Editing a minibinder against an Acidobacteriota glutaredoxin family protein

An arginine on one of the target's helices stood out at this site, with a row of binder carboxylates gathered around it. The target was a glutaredoxin family protein from Acidobacteriota, possibly a single domain of it, and the binder was a 93-residue minibinder. The structures and effects below are all model predictions, untested by experiment.

Target sequence: MAGPLDVTLYTRPGCHLCEEAKAVVAPLLCEFGASLREINIDADPVLRERYTYDVPVIFLGSRKVAKHRIQVDQFRRQLERAGR

Starting binder: GIIIKFDKKEYKKNAKKIEDEILDFLEENGVEFNLILYEADDDHFFLEIEFDEEQLLTGEAKVNFDEIINFVEKVFRKYGVKDFKIIARRHHR

Predicted structure:
């Protein structure tokens, strides 16, 4: 089970928006002491089917909190809430 | 789940309060959910609340679908988000 500050980023190779998302969230992960796990959806047919049109997708713990272009202020609020 | 389209500027004024009330409501009533904010266009956001509606029917959650919609609309109006509409109601995802 993922902890409240475990962040999972669903990505795929060659996804420019996914690289932008990773760059945007990295400073916040550092600030909050959150961990990052990246998952390549193309390595699992179930994940590929589920997330192909949504990547990048970000989970904070077990909750999906972001997809596509990340809203930085909203992600910060979710990290603040999870850390409380 | 539901997807709500609304004005970015109206939402940003009280975004934390809106989000906290919705999250608190869903959590206090035992709903397993995802909450995702993303752009609809230059002037609007979507707020997507994903939940398995089966949990509402079996009594695992303490609220029904209409109560969730009504609460979200109430919170939006409470915090001055007047230009909003629910654009999708989905059983799953």
């Amino acid at each position: 089970m993922a902890g409240p500050l475990d962040v999972t980023l669903y990505t795929r190779p060659g996804c420019h928006l996914c690289e932008e998302a990773k760059a945007v969230v990295a400073p916040l992960l550092c600030e909050f002491g959150a961990s990052l796990r990246e998952i390549n959806i193309d390595a699992d047919p179930v994940l590929r089917e589920r997330y192909t049109y949504d990547v990048p997708v970000i989970f904070l713990g077990s909750r999906k909190v972001a997809k596509h272009r990340i809203q930085v202020d909203q992600f910060r609020r979710q990290l603040e809430r999870a850390g409380r | 789940g539901i997807i709500i389209k609304f004005d970015k500027k109206e939402y940003k004024k009280n975004a934390k309060k809106i989000e906290d009330e919705i999250l608190d409501f869903l959590e206090e009533n035992g709903v397993e959910f995802n909450l995702i904010l993303y752009e609809a266009d230059d002037d609007h956001f979507f707020l997507e609340i994903e939940f398995d509606e089966e949990q509402l029917l079996t009594g695992e959650a303490k609220v029904n679908f209409d109560e969730i919609i009504n609460f979200v609309e109430k919170v939006f109006r409470k915090y001055g988000v007047k230009d909003f509409k629910i654009i999708a109601r989905r059983h799953h995802r």

That arginine was target R81, which shared its helix with Q74, R77 and Q78. Beside them ran a target strand from R63 to K67. The binder's first helix faced the arginines, its second strand paired with the target strand, and its third strand reached K64, K67 and Q71. Residues numbered 59 to 84 below are the target's, and all others are the binder's. Each round edited the best design so far, the incumbent, and was compared with it.

Round 1. N34W/E48Y changed both binder strands. N34 had hydrogen-bonded to the backbone of target K64, and E48 had formed a salt bridge with K67. Due to these edits, the predicted interaction was badly undermined. The variant could not be placed reliably, so its contacts were unknown. Plausibly tryptophan crowded the strand pairing, or K67 missed its acidic partner.

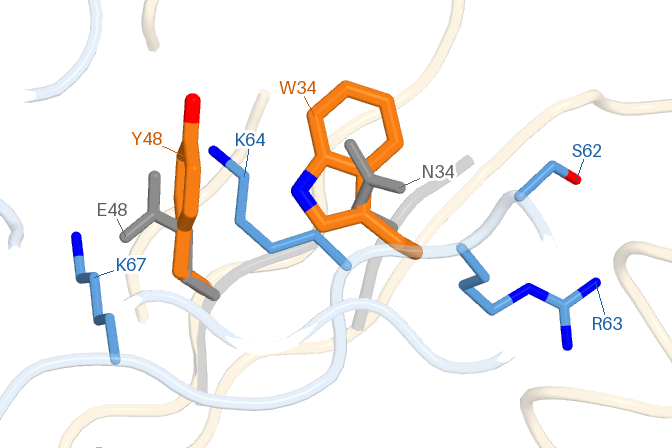
N34W/E48Y laid onto the earlier pose near target S62, R63, K64 and K67, with old side chains gray, new ones orange and target residues blue. In every panel, a dashed line is a polar contact in that particular model; the text goes by what most predictions agree on, which may be fewer bonds.

Round 2. Y38W/F45N/R93H replaced Y38, which lay against target K67, F45, which lay against Q71, and R93, which grazed K64. The variant was predicted to reduce affinity. W38 still met K67, N45 hydrogen-bonded to Q71, and H93 made no lasting contact. A small polar group may have been a poor substitute for the ring at 45, though the edits could not be separated.

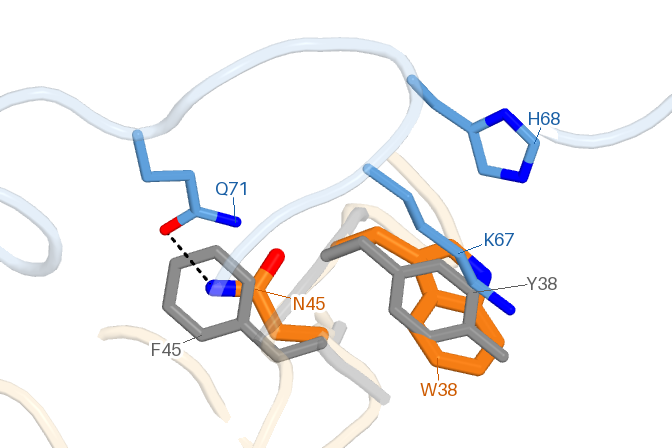
Y38W and F45N with target K67, H68 and Q71.

Round 3. Y38L/E39P altered the second strand, where Y38 leaned on target K67 and E39 brushed Q71. The modelled interface became neither stronger nor weaker, and the incumbent stayed. L38 kept the K67 contact, P39 met R69, and F45 left Q71. Leucine could apparently cover the lysine's hydrocarbon stem without an aromatic ring.

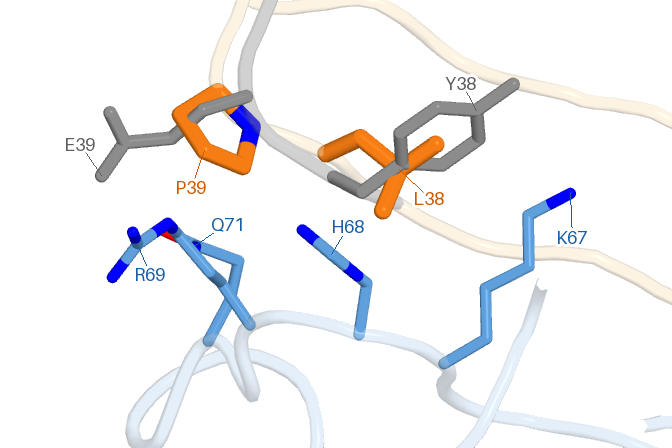
Y38L and E39P with target K67, H68, R69 and Q71.

Round 4. K16I/D24E sat on the first helix, where K16 rested against target R77 and D24 formed a salt bridge with R81. Predicted binding went down. I16 still touched R77, but E24 only skimmed R81. R77 traded binder E19 for D20 as its salt-bridge partner, while E19 hydrogen-bonded to Q74 and E39 paired with R69. Glutamate's extra carbon may have misplaced the charge at 24.

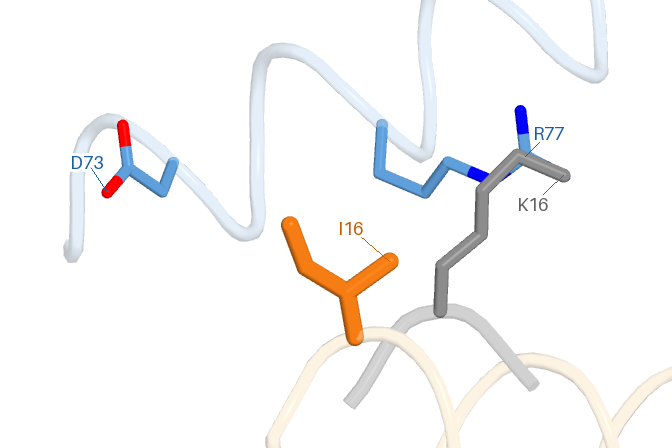
K16I with target D73 and R77.

Round 5. E19Q/E27N replaced two helix acids, E19 paired with target R77 and E27 bridging R63 and R81. Computed affinity declined from the incumbent's. Q19 lay against Q74 and R77, and N27 hardly reached its arginines. D20 picked up R77 and the L35 backbone bonded to Q78, but K16 now sat close to the like-charged R77. Neutral amides probably left this positive surface less well balanced.

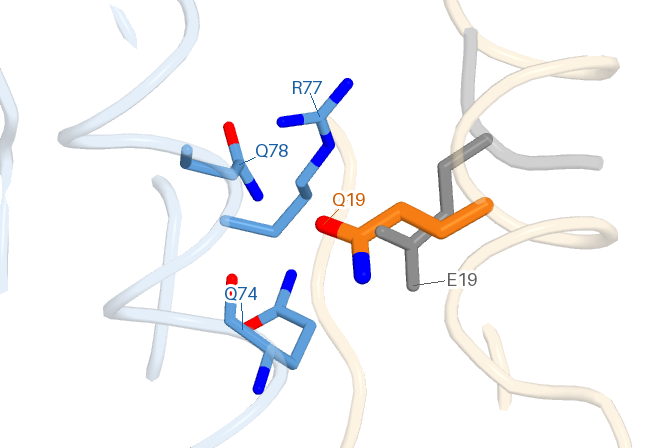
E19Q with target Q74, R77 and Q78.

Round 6. I36V/F45E changed I36, which spanned target K64 through K67, and F45, beside Q71. The prediction was strongly unfavorable. V36 kept the same neighbors, E45 hydrogen-bonded to Q71, and A15 met R77, while L37 lost Q71. Suspicion fell on position 45, where a polar replacement had again accompanied a decline despite making a hydrogen bond.

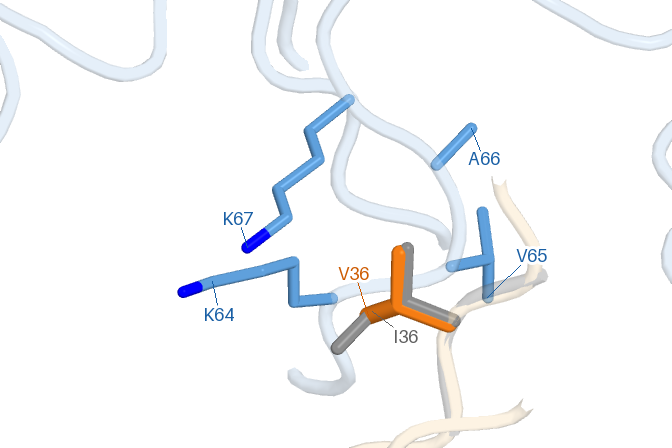
I36V with target K64, V65, A66 and K67.

Round 7. D24Y/L35Y/E50D involved D24's salt bridge to target R81, L35's backbone pairing with K64, and E50's salt bridge to K64. With these edits, the modelled interaction was undermined. Y35 preserved the pairing, but Y24 made only glancing contact with R81 and D50 had no steady partner. The lost salt bridges offered a likely explanation, though a cost from Y35 remained possible.

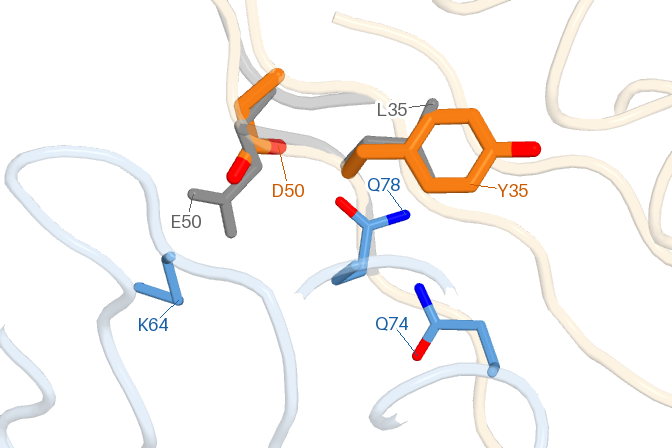
L35Y and E50D with target K64, Q74 and Q78.

Round 8. A15S/F45L changed helix residue A15, just within reach of target R77, and F45, against Q71. This was an affinity-reducing change in the prediction. S15 gained a hydrogen bond to R77, while L45 scarcely met Q71. If position 45 was responsible, being hydrophobic was not enough, and the ring's size or shape mattered too.

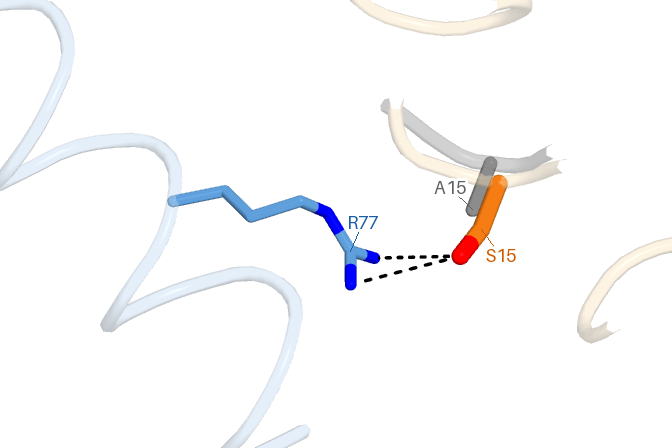
A15S with target R77.

Round 9. L35F/I36V/E39Q all lay on the second strand. L35 paired with the backbone of target K64, I36 covered K64 through K67, and E39 grazed Q71. The predicted interface became stronger, and this variant became the incumbent. The new residues kept the same contacts, which left the gain unexplained. Valine was evidently acceptable at 36, pointing further toward F45E as the trouble in round 6.

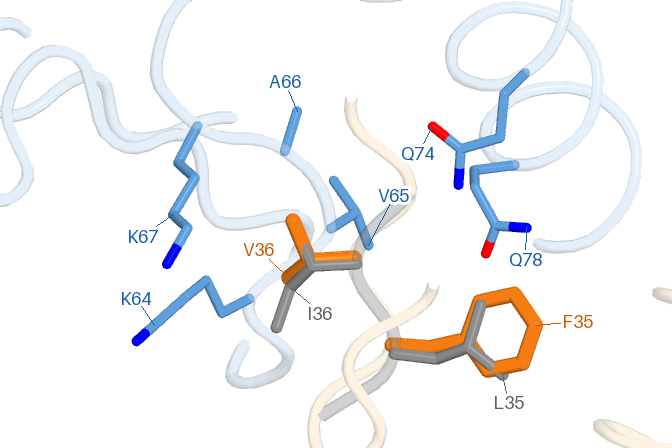
I36V and L35F with target K64, V65, A66, K67, Q74 and Q78.

Round 10. K16A/E19D/N34D changed K16, against target R77, E19, salt-bridged to R77, and N34, bonded to the K64 backbone. Predicted binding stayed put, so the edits were dropped. Each replacement kept its predecessor's contacts. Binder Y11 gained a hydrogen bond to R77 and the F35 backbone one to Q78, while E50 lost K64. Keeping an acid at 19 and a short polar group at 34 probably preserved the fit.

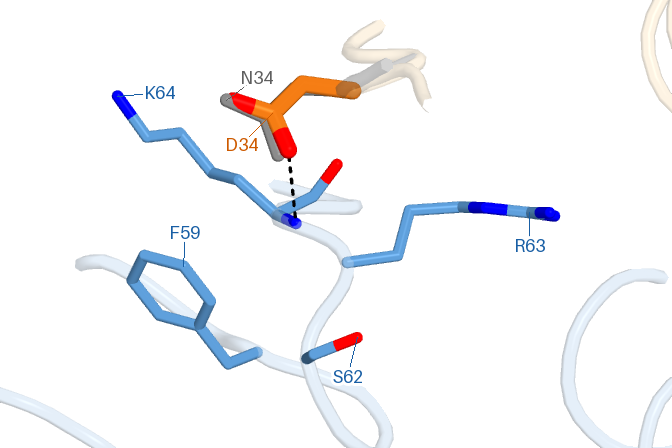
N34D with target F59, S62, R63 and K64.

Round 11. A15Q/F33Y replaced A15, at the fringe of target R77, and loop residue F33, against R63. Expected affinity fell below the incumbent's. Q15 lay along R77, Y33 kept R63 and added a backbone hydrogen bond to it, and the F35 backbone reached Q78. However, E27 lost its salt bridge to R63, which may have outweighed those additions.

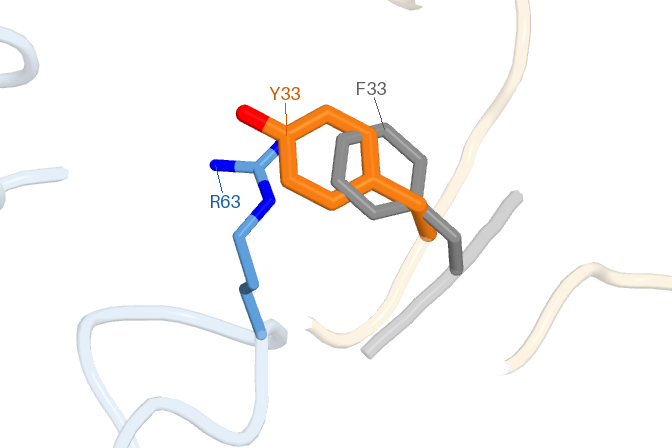
F33Y with target R63.

Round 12. L23M/Q39P changed helix residue L23, against target R81, and Q39, lightly touching Q71. The computed verdict was essentially no effect, and neither edit was kept. M23 stayed against R81, P39 met R69 and Q71, E19 touched Q74, and the F35 backbone bonded to Q78. Flexible methionine seemed able to cover the arginine's stem as leucine had.

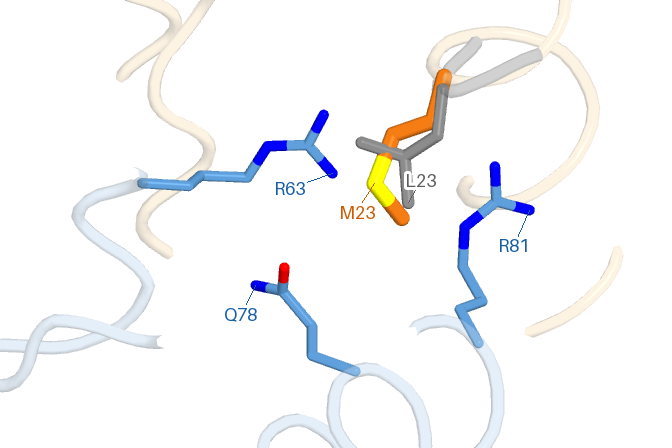
L23M with target R63, Q78 and R81.

Round 13. N34Q/V36I/Q39Y altered N34, bonded to the backbone of target K64, V36, spanning K64 through K67, and Q39, at the edge of Q71. The predicted interaction was severely undermined, with no trustworthy binding geometry. Isoleucine at 36 had been accommodated in the starting design, making the other edits likelier causes. As in round 1, a larger residue at 34 may have disturbed the strand pairing.

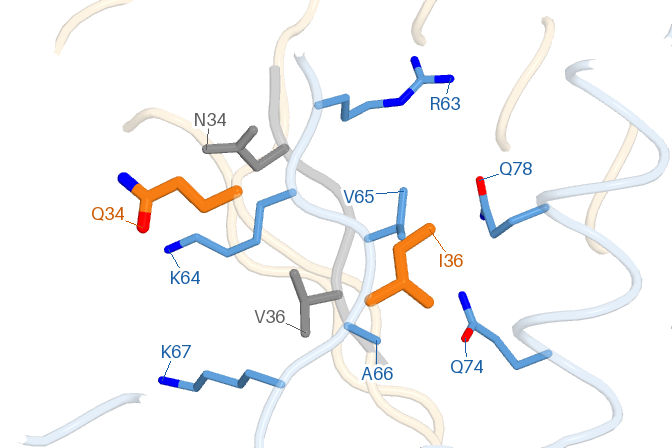
V36I and N34Q with target R63, K64, V65, A66, K67, Q74 and Q78.

Round 14. L23V/F33E/F45I replaced hydrophobic residues lying against target R81, R63 and Q71, respectively. The variant was predicted to reduce affinity sharply. V23 still met R81 and E50 lay against K64, but E33 only brushed R63, and both I45 and L37 were out of steady contact with Q71. Losing the rings was a likely cause, and an opposite charge at 33 did not recover the R63 contact.

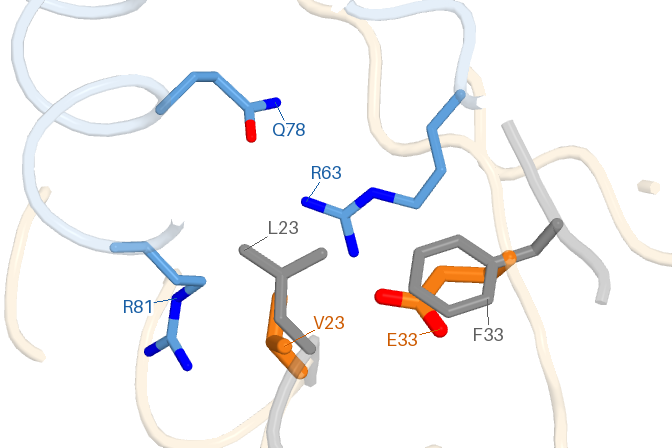
L23V and F33E with target R63, Q78 and R81.

Round 15. D20N/F35V changed D20, salt-bridged to target R81, and F35, paired with the K64 backbone. The modelled interface was about as strong as before, and the incumbent stayed. N20 hydrogen-bonded to R81, and V35 kept the pairing while touching R63. A15 met R77, K16 paired with target E80, and F45 left Q71. The remaining acids around R81 perhaps made the charge at 20 dispensable.

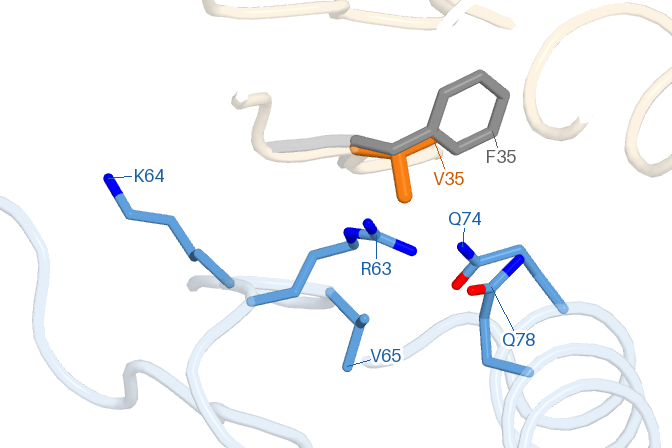
F35V with target R63, K64, V65, Q74 and Q78.

Round 16. E19K/F33S replaced E19, the salt-bridge partner of target R77, and F33, against R63. Predicted binding went down steeply, and no dependable pose emerged. Lysine would have put a positive charge beside R77, and serine would have left R63 largely uncovered, so either could have been responsible.

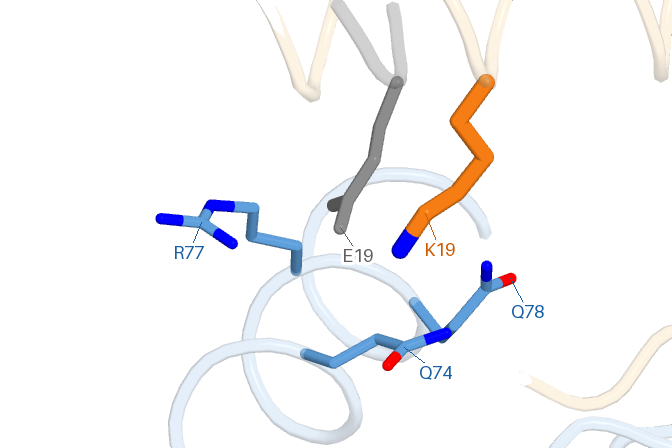
E19K with target Q74, R77 and Q78.

Round 17. L23M/N34D changed L23, against target R81, and N34, bonded to the K64 backbone. Computed affinity improved, making this the incumbent. Both positions kept their contacts, E19 touched Q74, the F35 backbone bonded to Q78, and E50 lost K64. Aspartate may have suited the positive surroundings while keeping asparagine's size. Each edit had appeared in a neutral round with other partners, however, so neither could take sole credit.

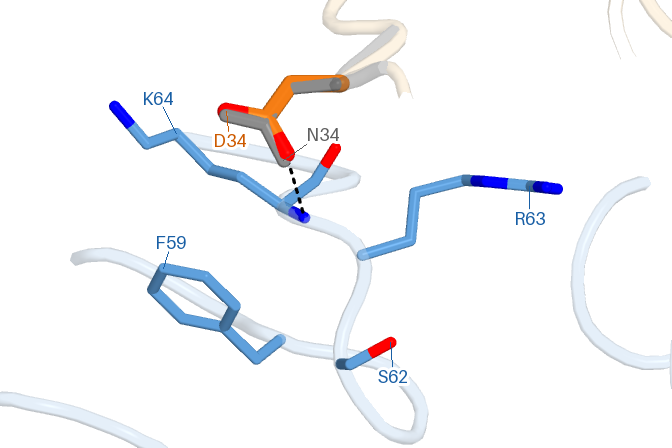
N34D with target F59, S62, R63 and K64.

That variant was the overall best, carrying L23M/N34D/L35F/I36V/E39Q. It was predicted to bind far better than the start, with a confidently modelled interface in which D24 also reached target R84.

Final binder: GIIIKFDKKEYKKNAKKIEDEIMDFLEENGVEFDFVLYQADDDHFFLEIEFDEEQLLTGEAKVNFDEIINFVEKVFRKYGVKDFKIIARRHHR

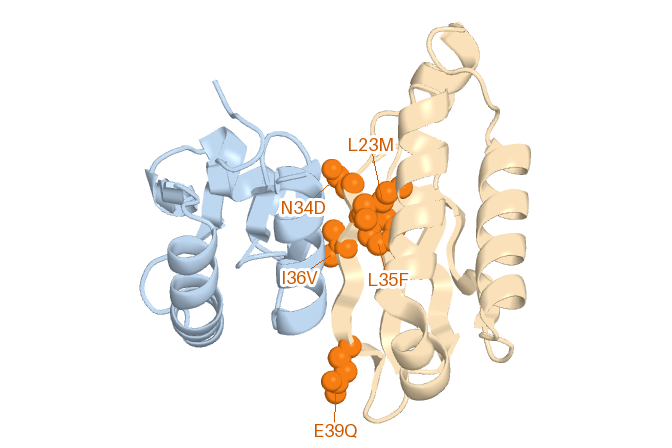
The final complex, with the target pale blue, the binder pale orange and side chains differing from the start as orange spheres.

For this target, the predictions favored an acidic helix facing the arginines: glutamate or aspartate at binder position 19 for target R77, aspartate at 24 for R81, and glutamate at 27 for R63 and R81. Position 20 tolerated asparagine, and methionine or leucine at 23 covered R81.

Along the target strand, they favored a short aspartate or asparagine at 34, backbone pairing with K64 through phenylalanine or valine at 35, and compact valine at 36. Tyrosine or leucine at 38 covered K67, with E48 supplying a countercharge. Phenylalanine was preferred at 33 against R63 and at 45 near Q71, alongside L37.

The changes to avoid were larger residues at 34, loss of the acids at 19, 24 or 27, and replacement of F33 or F45. Since edits always came in groups, these were recurring patterns, with no single effect isolated. Extra hydrogen bonds alone did not signal better predicted binding.